# Helical minibinder recognition of a subtilisin inhibitor domain

The target was a subtilisin inhibitor domain-containing protein from Actinomadura sp. NAK00032. Its binding site lay across several beta strands and their adjoining loops, where methionine, tyrosine and small residues sat among charged side chains.

Target sequence: MHMSRARHRWAAVLAGMAVLAPAAPARAAGPAGPVGSYMLTLVHETGPRIERSLYCDPDGGTLIDASRACDQLRPVHGRIERIPARAGACTLQHAPVRVIARGSWNGRPRNFARTYPNQCVAVRDTGGILFGG

Starting binder, 69 residues: LTEEQKEELEQAEKEYSEFLKEFMEFLKSDKKSGKGITEEEIERVEKNMERNQKNYIKELRKELEKQNQ

This is the structural model for those sequences.
């Protein structure tokens, strides 16, 4: 993706500095529609491809526990990589999975892709909800 | 706007439009979940996402114009 990440990070930094500039009126763009939308994919190396949809505010989609997933995304403005990992141990079994999210939060791209040694680690390290169902 | 900035706006809009198209096709065709999302909900989601895209592109353009002024 040839997104201008420096400019996107720059805009995000300025939005973060909005704490210092409280006159910024609205962070949410869609009062009547979903703030976030995601296509979530989990691919086992030799197994099935699992696809789920998620949208937030209002919360819905085919993902199980959509509202809990949205609760994890709201504090981090839809940035999956910033969701705290869930505590817990996983086996060391090697059964690689790739997780992919293509999404948007207030119109801004929110993409995430990572390979994990097994599904337990993938689910745990992304907060326990987004790729658990 | 510079030519690089125009390309950035066009690319951002194109990427969102491609995502929107794929997301809407996924919602329309996916019956595996058993959730039974209605056509009215799908249309509402689509309209709201289009509105969010336009607002984001508008904000991005304004930020880029300020960088040049």
């Amino acid at each position: 993706m040839h997104m201008s990440r420096a400019r996107h990070r720059w805009a995000a930094v300025l939005a973060g500095m909005a704490v210092l500039a409280p006159a910024a009126p609205a962070r949410a763009a869609g009062p009547a529609g979903p703030v976030g939308s995601y296509m979530l994919t989990l691919v086992h190396e030799t197994g099935p491809r699992i696809e789920r949809s998620l949208y937030c505010d209002p919360d819905g989609g085919t993902l199980i526990d959509a509202s809990r997933a949205c609760d994890q995304l709201r504090p981090v403005h839809g940035r999956i990589e910033r969701i705290p990992a869930r505590a817990g141990a996983c086996t060391l079994q090697h059964a690689p999975v790739r997780v992919i999210a293509r999404g948007s939060w207030n119109g801004r791209p929110r993409n995430f892709a990572r390979t994990y040694p097994n599904q337990c680690v993938a689910v745990r390290d992304t907060g326990g909800i987004l790729f658990g169902g | 706007l510079t030519e690089e900035q125009k390309e950035e706006l066009e690319q951002a809009e194109k990427e969102y439009s491609e995502f929107l198209k794929e997301f809407m096709e996924f919602l329309k065709s996916d019956k595996k979940s058993g959730k039974g999302i209605t056509e009215e909900e799908i249309e509402r989601v689509e309209k709201n996402m289009e509105r969010n895209q336009k607002n984001y592109i508008k904000e991005l353009r304004k930020e880029l114009e300020k960088q040049n002024q």

The first helix of the binder laid F19, F23 and F26 around target M39, while its E22 formed a salt bridge with target R102. A connecting loop reached target Y55 and T62, and the second helix met the target near G33, P34 and R108.

All structures and outcomes described here were computed predictions, and none was checked by experiment. Each step altered the best design up to that point, called the parent sequence.

## The first helix and the strands around target M39

Step 1 combined E22K and M49L, and association with the target was predicted to be less favorable than for the parent sequence. Binder E22 had rested against target M39 and paired with R102, while M49, on the second helix, had touched target P34 and S37. The variant could not be placed reliably. Lysine probably turned the attraction to R102 into repulsion, although the two changes were not separated.

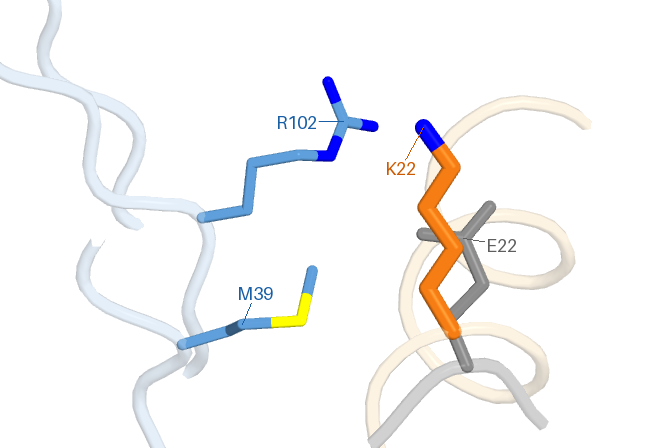
E22K is shown near target M39 and R102, with the old side chain gray, the new one orange and target residues blue. The close-ups each come from a single predicted structure, whose polar contacts are dashed; only those that persist from model to model count as bonds in the text.

With E22I and F23Q in step 2, the binder likely ranked below the parent sequence. The ring of binder F23 had covered target S37, Y38, M39, S53 and Y55. No dependable binding geometry emerged. Isoleucine could not preserve the salt bridge, and polar glutamine offered little to replace a broad aromatic face, so either loss may have mattered.

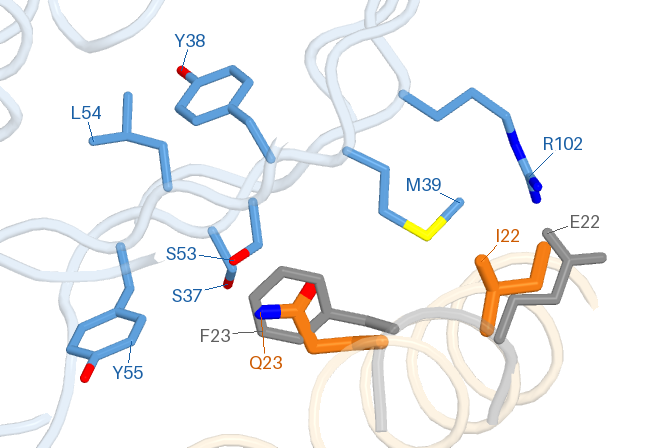
F23Q and E22I are overlaid on the parent's pose beside target S37, Y38, M39, S53, Y55 and R102.

In step 3, the D30L form was predicted to perform better against the target than the parent sequence. Binder D30, late in the first helix, had only grazed target T62. Leucine instead lay against target E51, the binder shifted, and its E63 gained a salt bridge with target R108. The change plausibly removed a negative charge near E51 while supplying a nonpolar partner for that glutamate's methylene groups. D30L was carried forward.

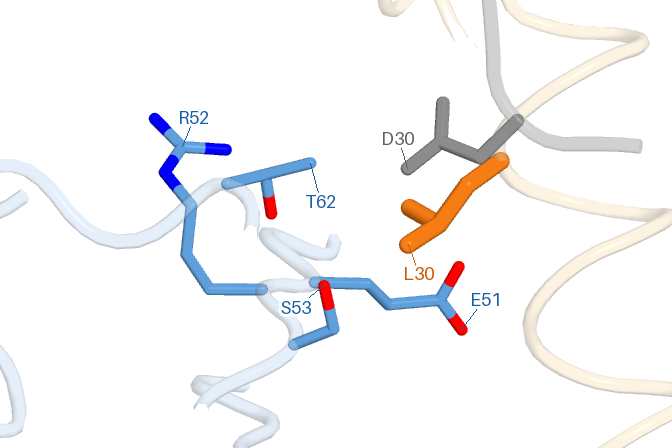
D30L is shown with target E51, R52, S53 and T62.

Step 4 introduced F26G, which lowered the predicted affinity relative to the parent sequence. Binder F26 had spanned target M39, E51, R52 and S53, whereas glycine scarcely reached M39 and E51. The binder moved, bringing its L27 and L30 onto target M39 and L30 onto R52. However, binder F19 and E22 left M39, and the E63 salt bridge broke. The new leucine contacts apparently did not repay these losses.

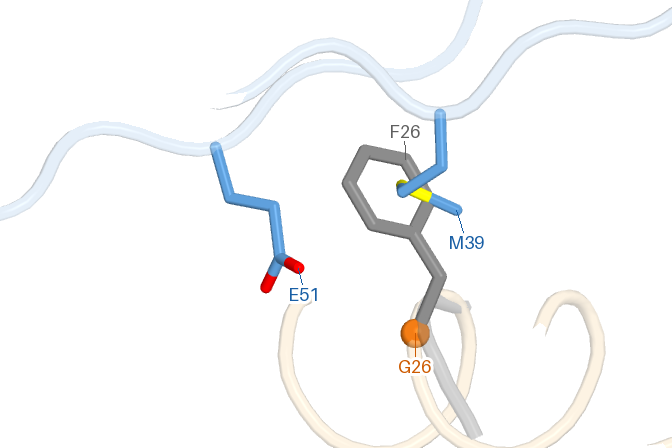
F26G is shown near target M39 and E51, with the old binder superimposed on the new pose.

For the binder carrying F26A in step 5, predicted association was strongly disfavored relative to the parent sequence. Alanine removed the same ring from the target strands, and no reliable arrangement was found. Lost bulk alone did not explain why it fared worse than the even smaller glycine.

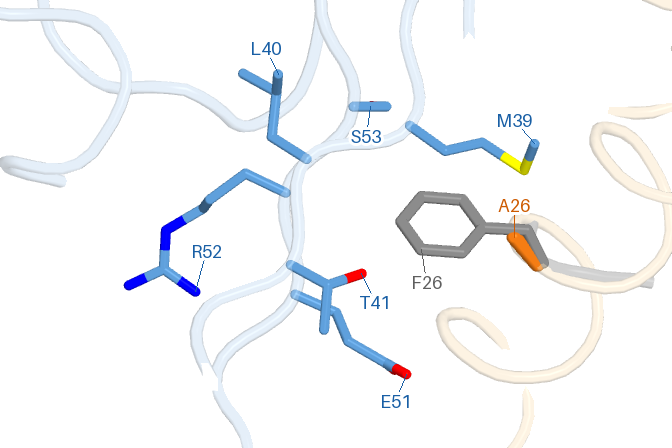
F26A is overlaid on the parent's pose near target M39, E51, R52 and S53.

With L30G in step 6, the binder was expected to rank below the parent sequence. The contact with target E51 vanished, and glycine found no lasting partner. In the shifted complex, binder E41 hydrogen-bonded to target Y55, binder N48 did so to the backbone of target G33, and binder V45 met target P34, but the E63 salt bridge was lost. Since glycine was also uncharged, the result suggested that leucine contributed more than the absence of a charge.

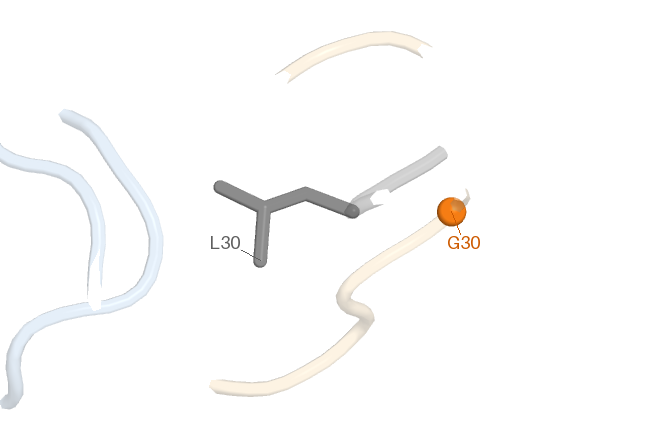
L30G is shown with the old binder superimposed on the new pose and no target residue near enough to draw.

## The flanks at target Y55, T62 and G103

In step 7, the V45R form was modelled as performing far worse than the parent sequence. Binder V45, on the second helix, had sat against target Y55, and the variant had no well-defined placement. A long, charged arginine was probably hard to accommodate where a compact nonpolar group had met the tyrosine.

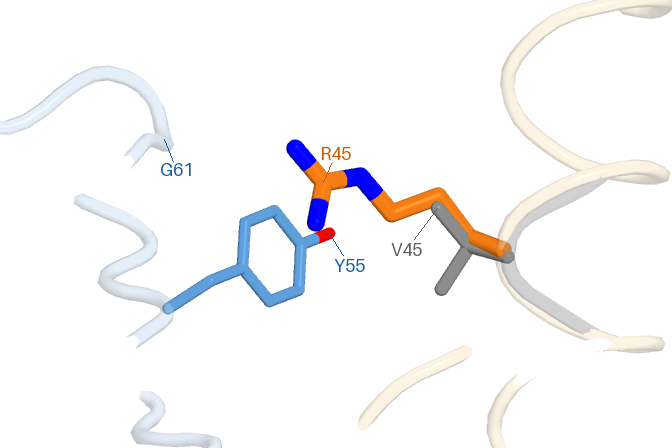
V45R is overlaid on the parent's pose beside target Y55 and G61.

Step 8 paired F19T with L27G, and the computed affinity fell relative to the parent sequence. Binder F19 had covered target S37, M39, R102, G103 and S104, while L27, two turns along the helix, had merely brushed target S53 and Y55. The variant's position was uncertain. Threonine seemed too small to replace the ring, but glycine could also have weakened the helix.

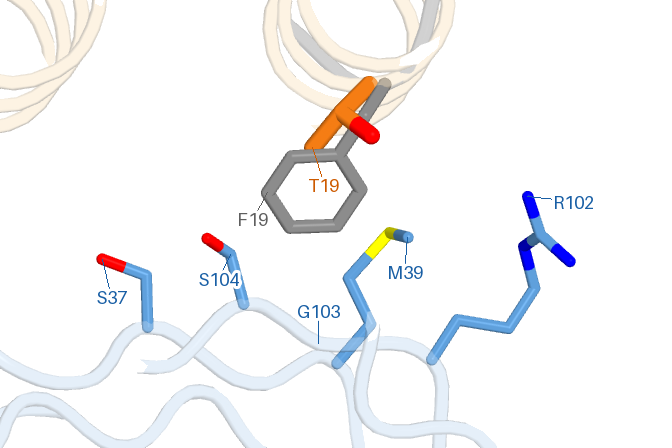
F19T is overlaid on the parent's pose among target S37, M39, R102, G103 and S104.

For the binder carrying I37V in step 9, predicted association was favored over that of the parent sequence. I37, in the binder's connecting loop, had leaned on target T62, and the shorter valine only skimmed it. This reduced contact offered no clear explanation for the gain. I37V joined D30L in the parent sequence.

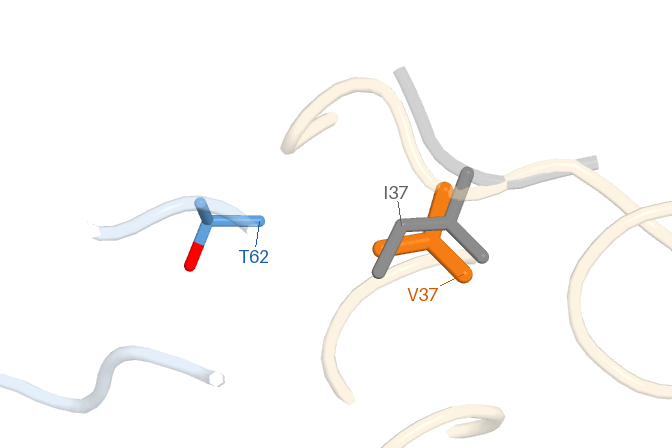
I37V is shown beside target T62, with the old binder superimposed on the new pose.

With F19E in step 10, the binder likely ranked far below the parent sequence. The phenylalanine had lain over target M39, R102, G103 and S104, and no convincing complex was obtained without it. The small glycine and serine presumably left a shallow surface suited to a flat ring. Glutamate would have been costly to bury there, even with R102 nearby.

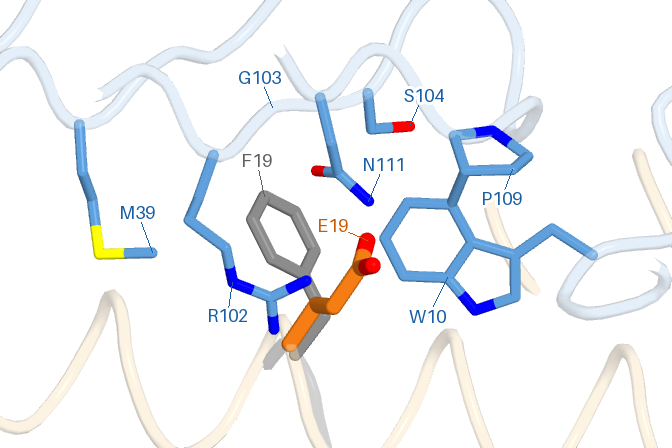
F19E is overlaid on the parent's pose near target residues including M39, R102, G103 and S104.

In step 11, the form bearing Q11K and V37I was predicted to perform worse than the parent sequence. Binder position 11, in the first helix, had no persistent target contact as either residue. The restored isoleucine again pressed on target T62, and binder E22 added packing against target R102. The outcome agreed with the earlier preference for valine, although an effect of Q11K could not be excluded.

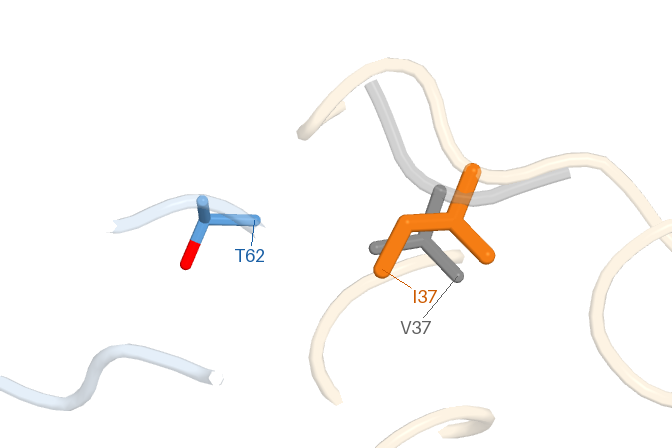
V37I is shown next to target T62.

## The central strands and the second helix

Step 12 applied L30G to the design containing V37, and predicted affinity dropped sharply relative to the parent sequence. Contact with target E51 was again lost as the binder moved. Binder F19, E41 and M49 gained contacts with target S37, Y55 and P34, respectively. As before, contacts made elsewhere did not appear to replace the leucine, which may also have supported the helix better than flexible glycine.

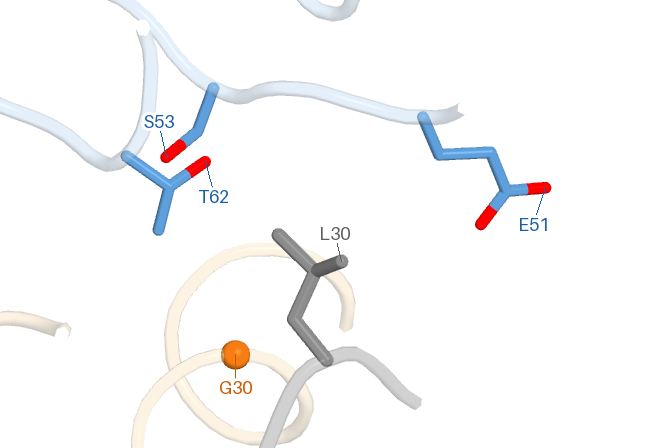
L30G is shown with target E51, S53 and T62.

For the binder carrying F23V in step 13, modelled association was much less favorable than for the parent sequence. Binder F23 had bridged target S37, Y38, M39 and Y55, and the variant could not be positioned with confidence. Valine was still hydrophobic, so this position probably depended on the reach and breadth of the ring.

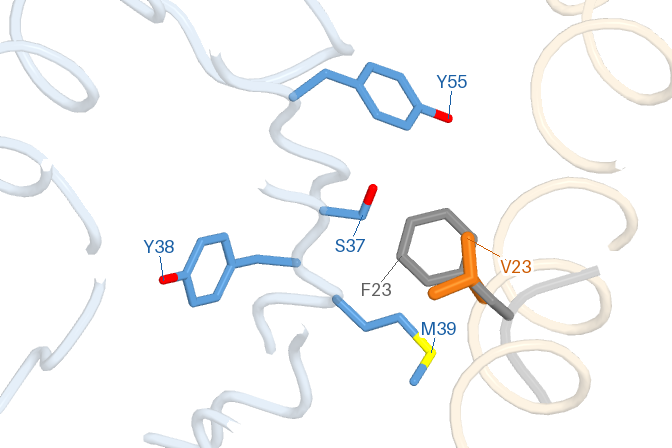
F23V is overlaid on the parent's pose among target S37, Y38, M39 and Y55.

With E41D in step 14, the binder was expected to rank below the parent sequence. E41, on the binder's second helix, had just reached target Y55, whereas aspartate kept no regular contact. The charge was unchanged, which pointed to the shorter side chain or to aspartate's weaker tendency to form a helix.

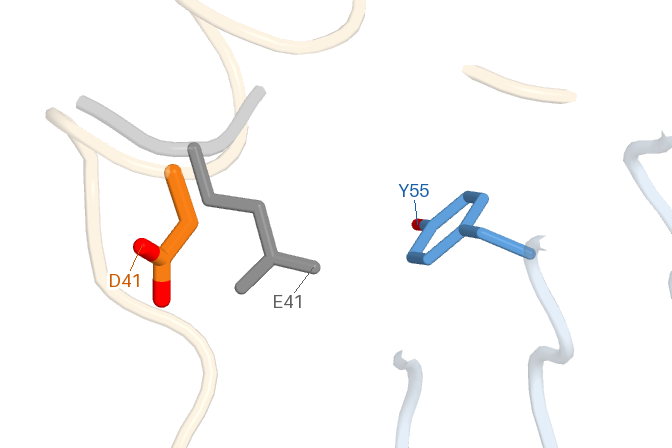
E41D is shown beside target Y55.

In step 15, the form bearing F26G and R51I was predicted to perform far better than the parent sequence. Glycine again gave up the ring's broad contact, barely reaching target M39 and E51. On the second helix, binder R51 had only brushed target A32 and G33, whereas isoleucine settled against A32. The binder shifted so that its L27 met target M39 while its F19 and E22 withdrew from that residue. Binder Y16 exchanged packing against target G107 for a hydrogen bond to its backbone and gained contact with target P109.

F26G alone had been unfavorable in an earlier parent sequence, and R51I was never tried alone, so neither could be given sole credit. One possibility was that removing the ring let the helices reposition while isoleucine gave them a nonpolar foothold on the target loop. Both changes were carried forward.

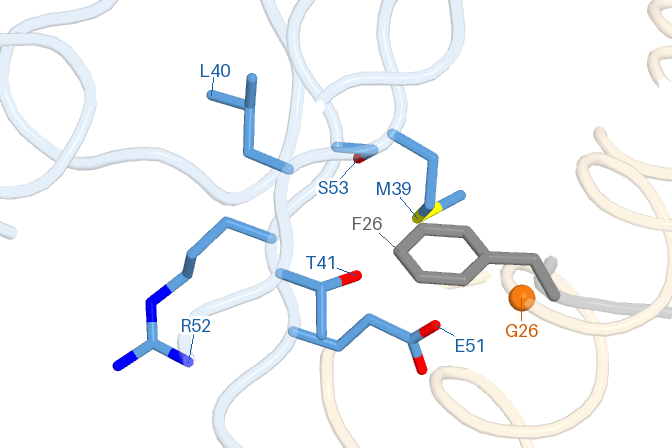
F26G is shown with target M39, L40, T41, E51, R52 and S53.

Step 16 combined L27I and E59D, which greatly lowered the predicted affinity relative to the parent sequence. Binder L27 had been resting on target M39, and E59, on the second helix, had formed a salt bridge with target R108. No trustworthy placement resulted. Both changes preserved chemical class but altered shape: isoleucine branched closer to the backbone, and aspartate had less reach. Either could have disturbed the fit.

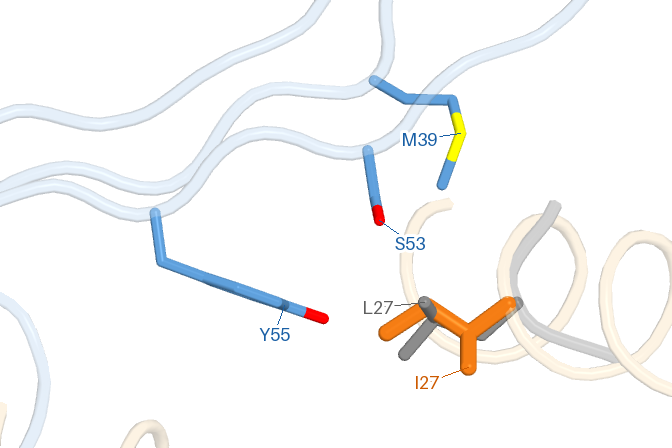
L27I is shown near target M39, S53 and Y55.

For the binder carrying M49D in step 17, predicted association was heavily disfavored relative to the parent sequence. Binder M49 had made only glancing contact with target S37, yet the variant had no dependable bound geometry. That contact hardly explained so large an effect. A charge at this position may have disrupted packing between the binder's own helices.

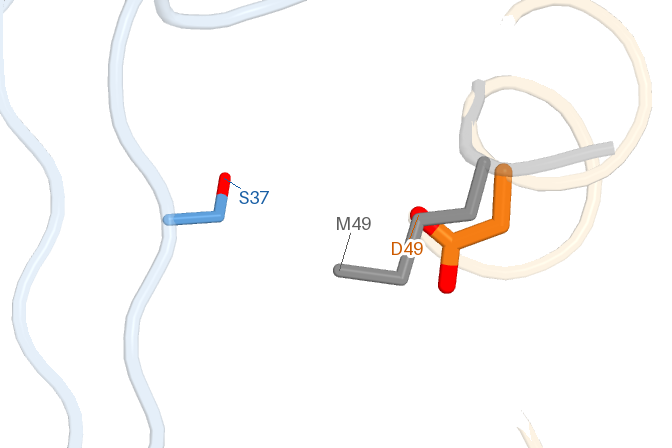
M49D is overlaid on the parent's pose beside target S37.

## The interface as a whole

The best design came from step 15. It carried F26G, D30L, I37V and R51I, had a confidently modelled interface, and was predicted to bind far better than the starting design.

Final binder: LTEEQKEELEQAEKEYSEFLKEFMEGLKSLKKSGKGVTEEEIERVEKNMEINQKNYIKELRKELEKQNQ

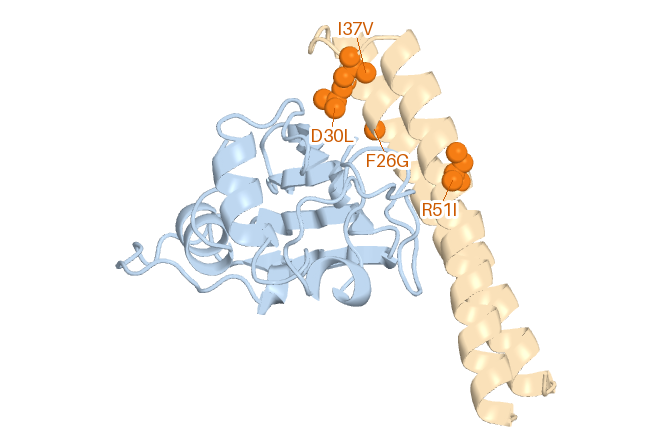
The final complex is shown with the target pale blue, the binder pale orange and the side chains that differ from the start as orange spheres.

The predictions favored a binder that laid a nonpolar helical face across the target strands. Aromatic rings at binder positions 19 and 23 covered target R102 to S104 and the patch around S37, M39 and Y55, respectively. Leucines at binder positions 27 and 30 met target M39, with L30 also reaching E51. On the second helix, compact V45 lay against target Y55 and I51 against target A32. Valine was preferred at binder position 37, while glycine at 26 was favored only in the company of I51.

Polar contacts surrounded this core. Binder E22 and E59 paired with target R102 and R108, binder E41 hydrogen-bonded to target Y55, and binder Y16 and N52 bonded to the target backbone at G107 and A32. The predictions favored keeping the three glutamates, although only E41 was changed alone. They weighed against replacing the rings at binder positions 19 and 23 with small or polar groups, placing glycine at 30 or alanine at 26, and introducing charge at 19, 45 or 49.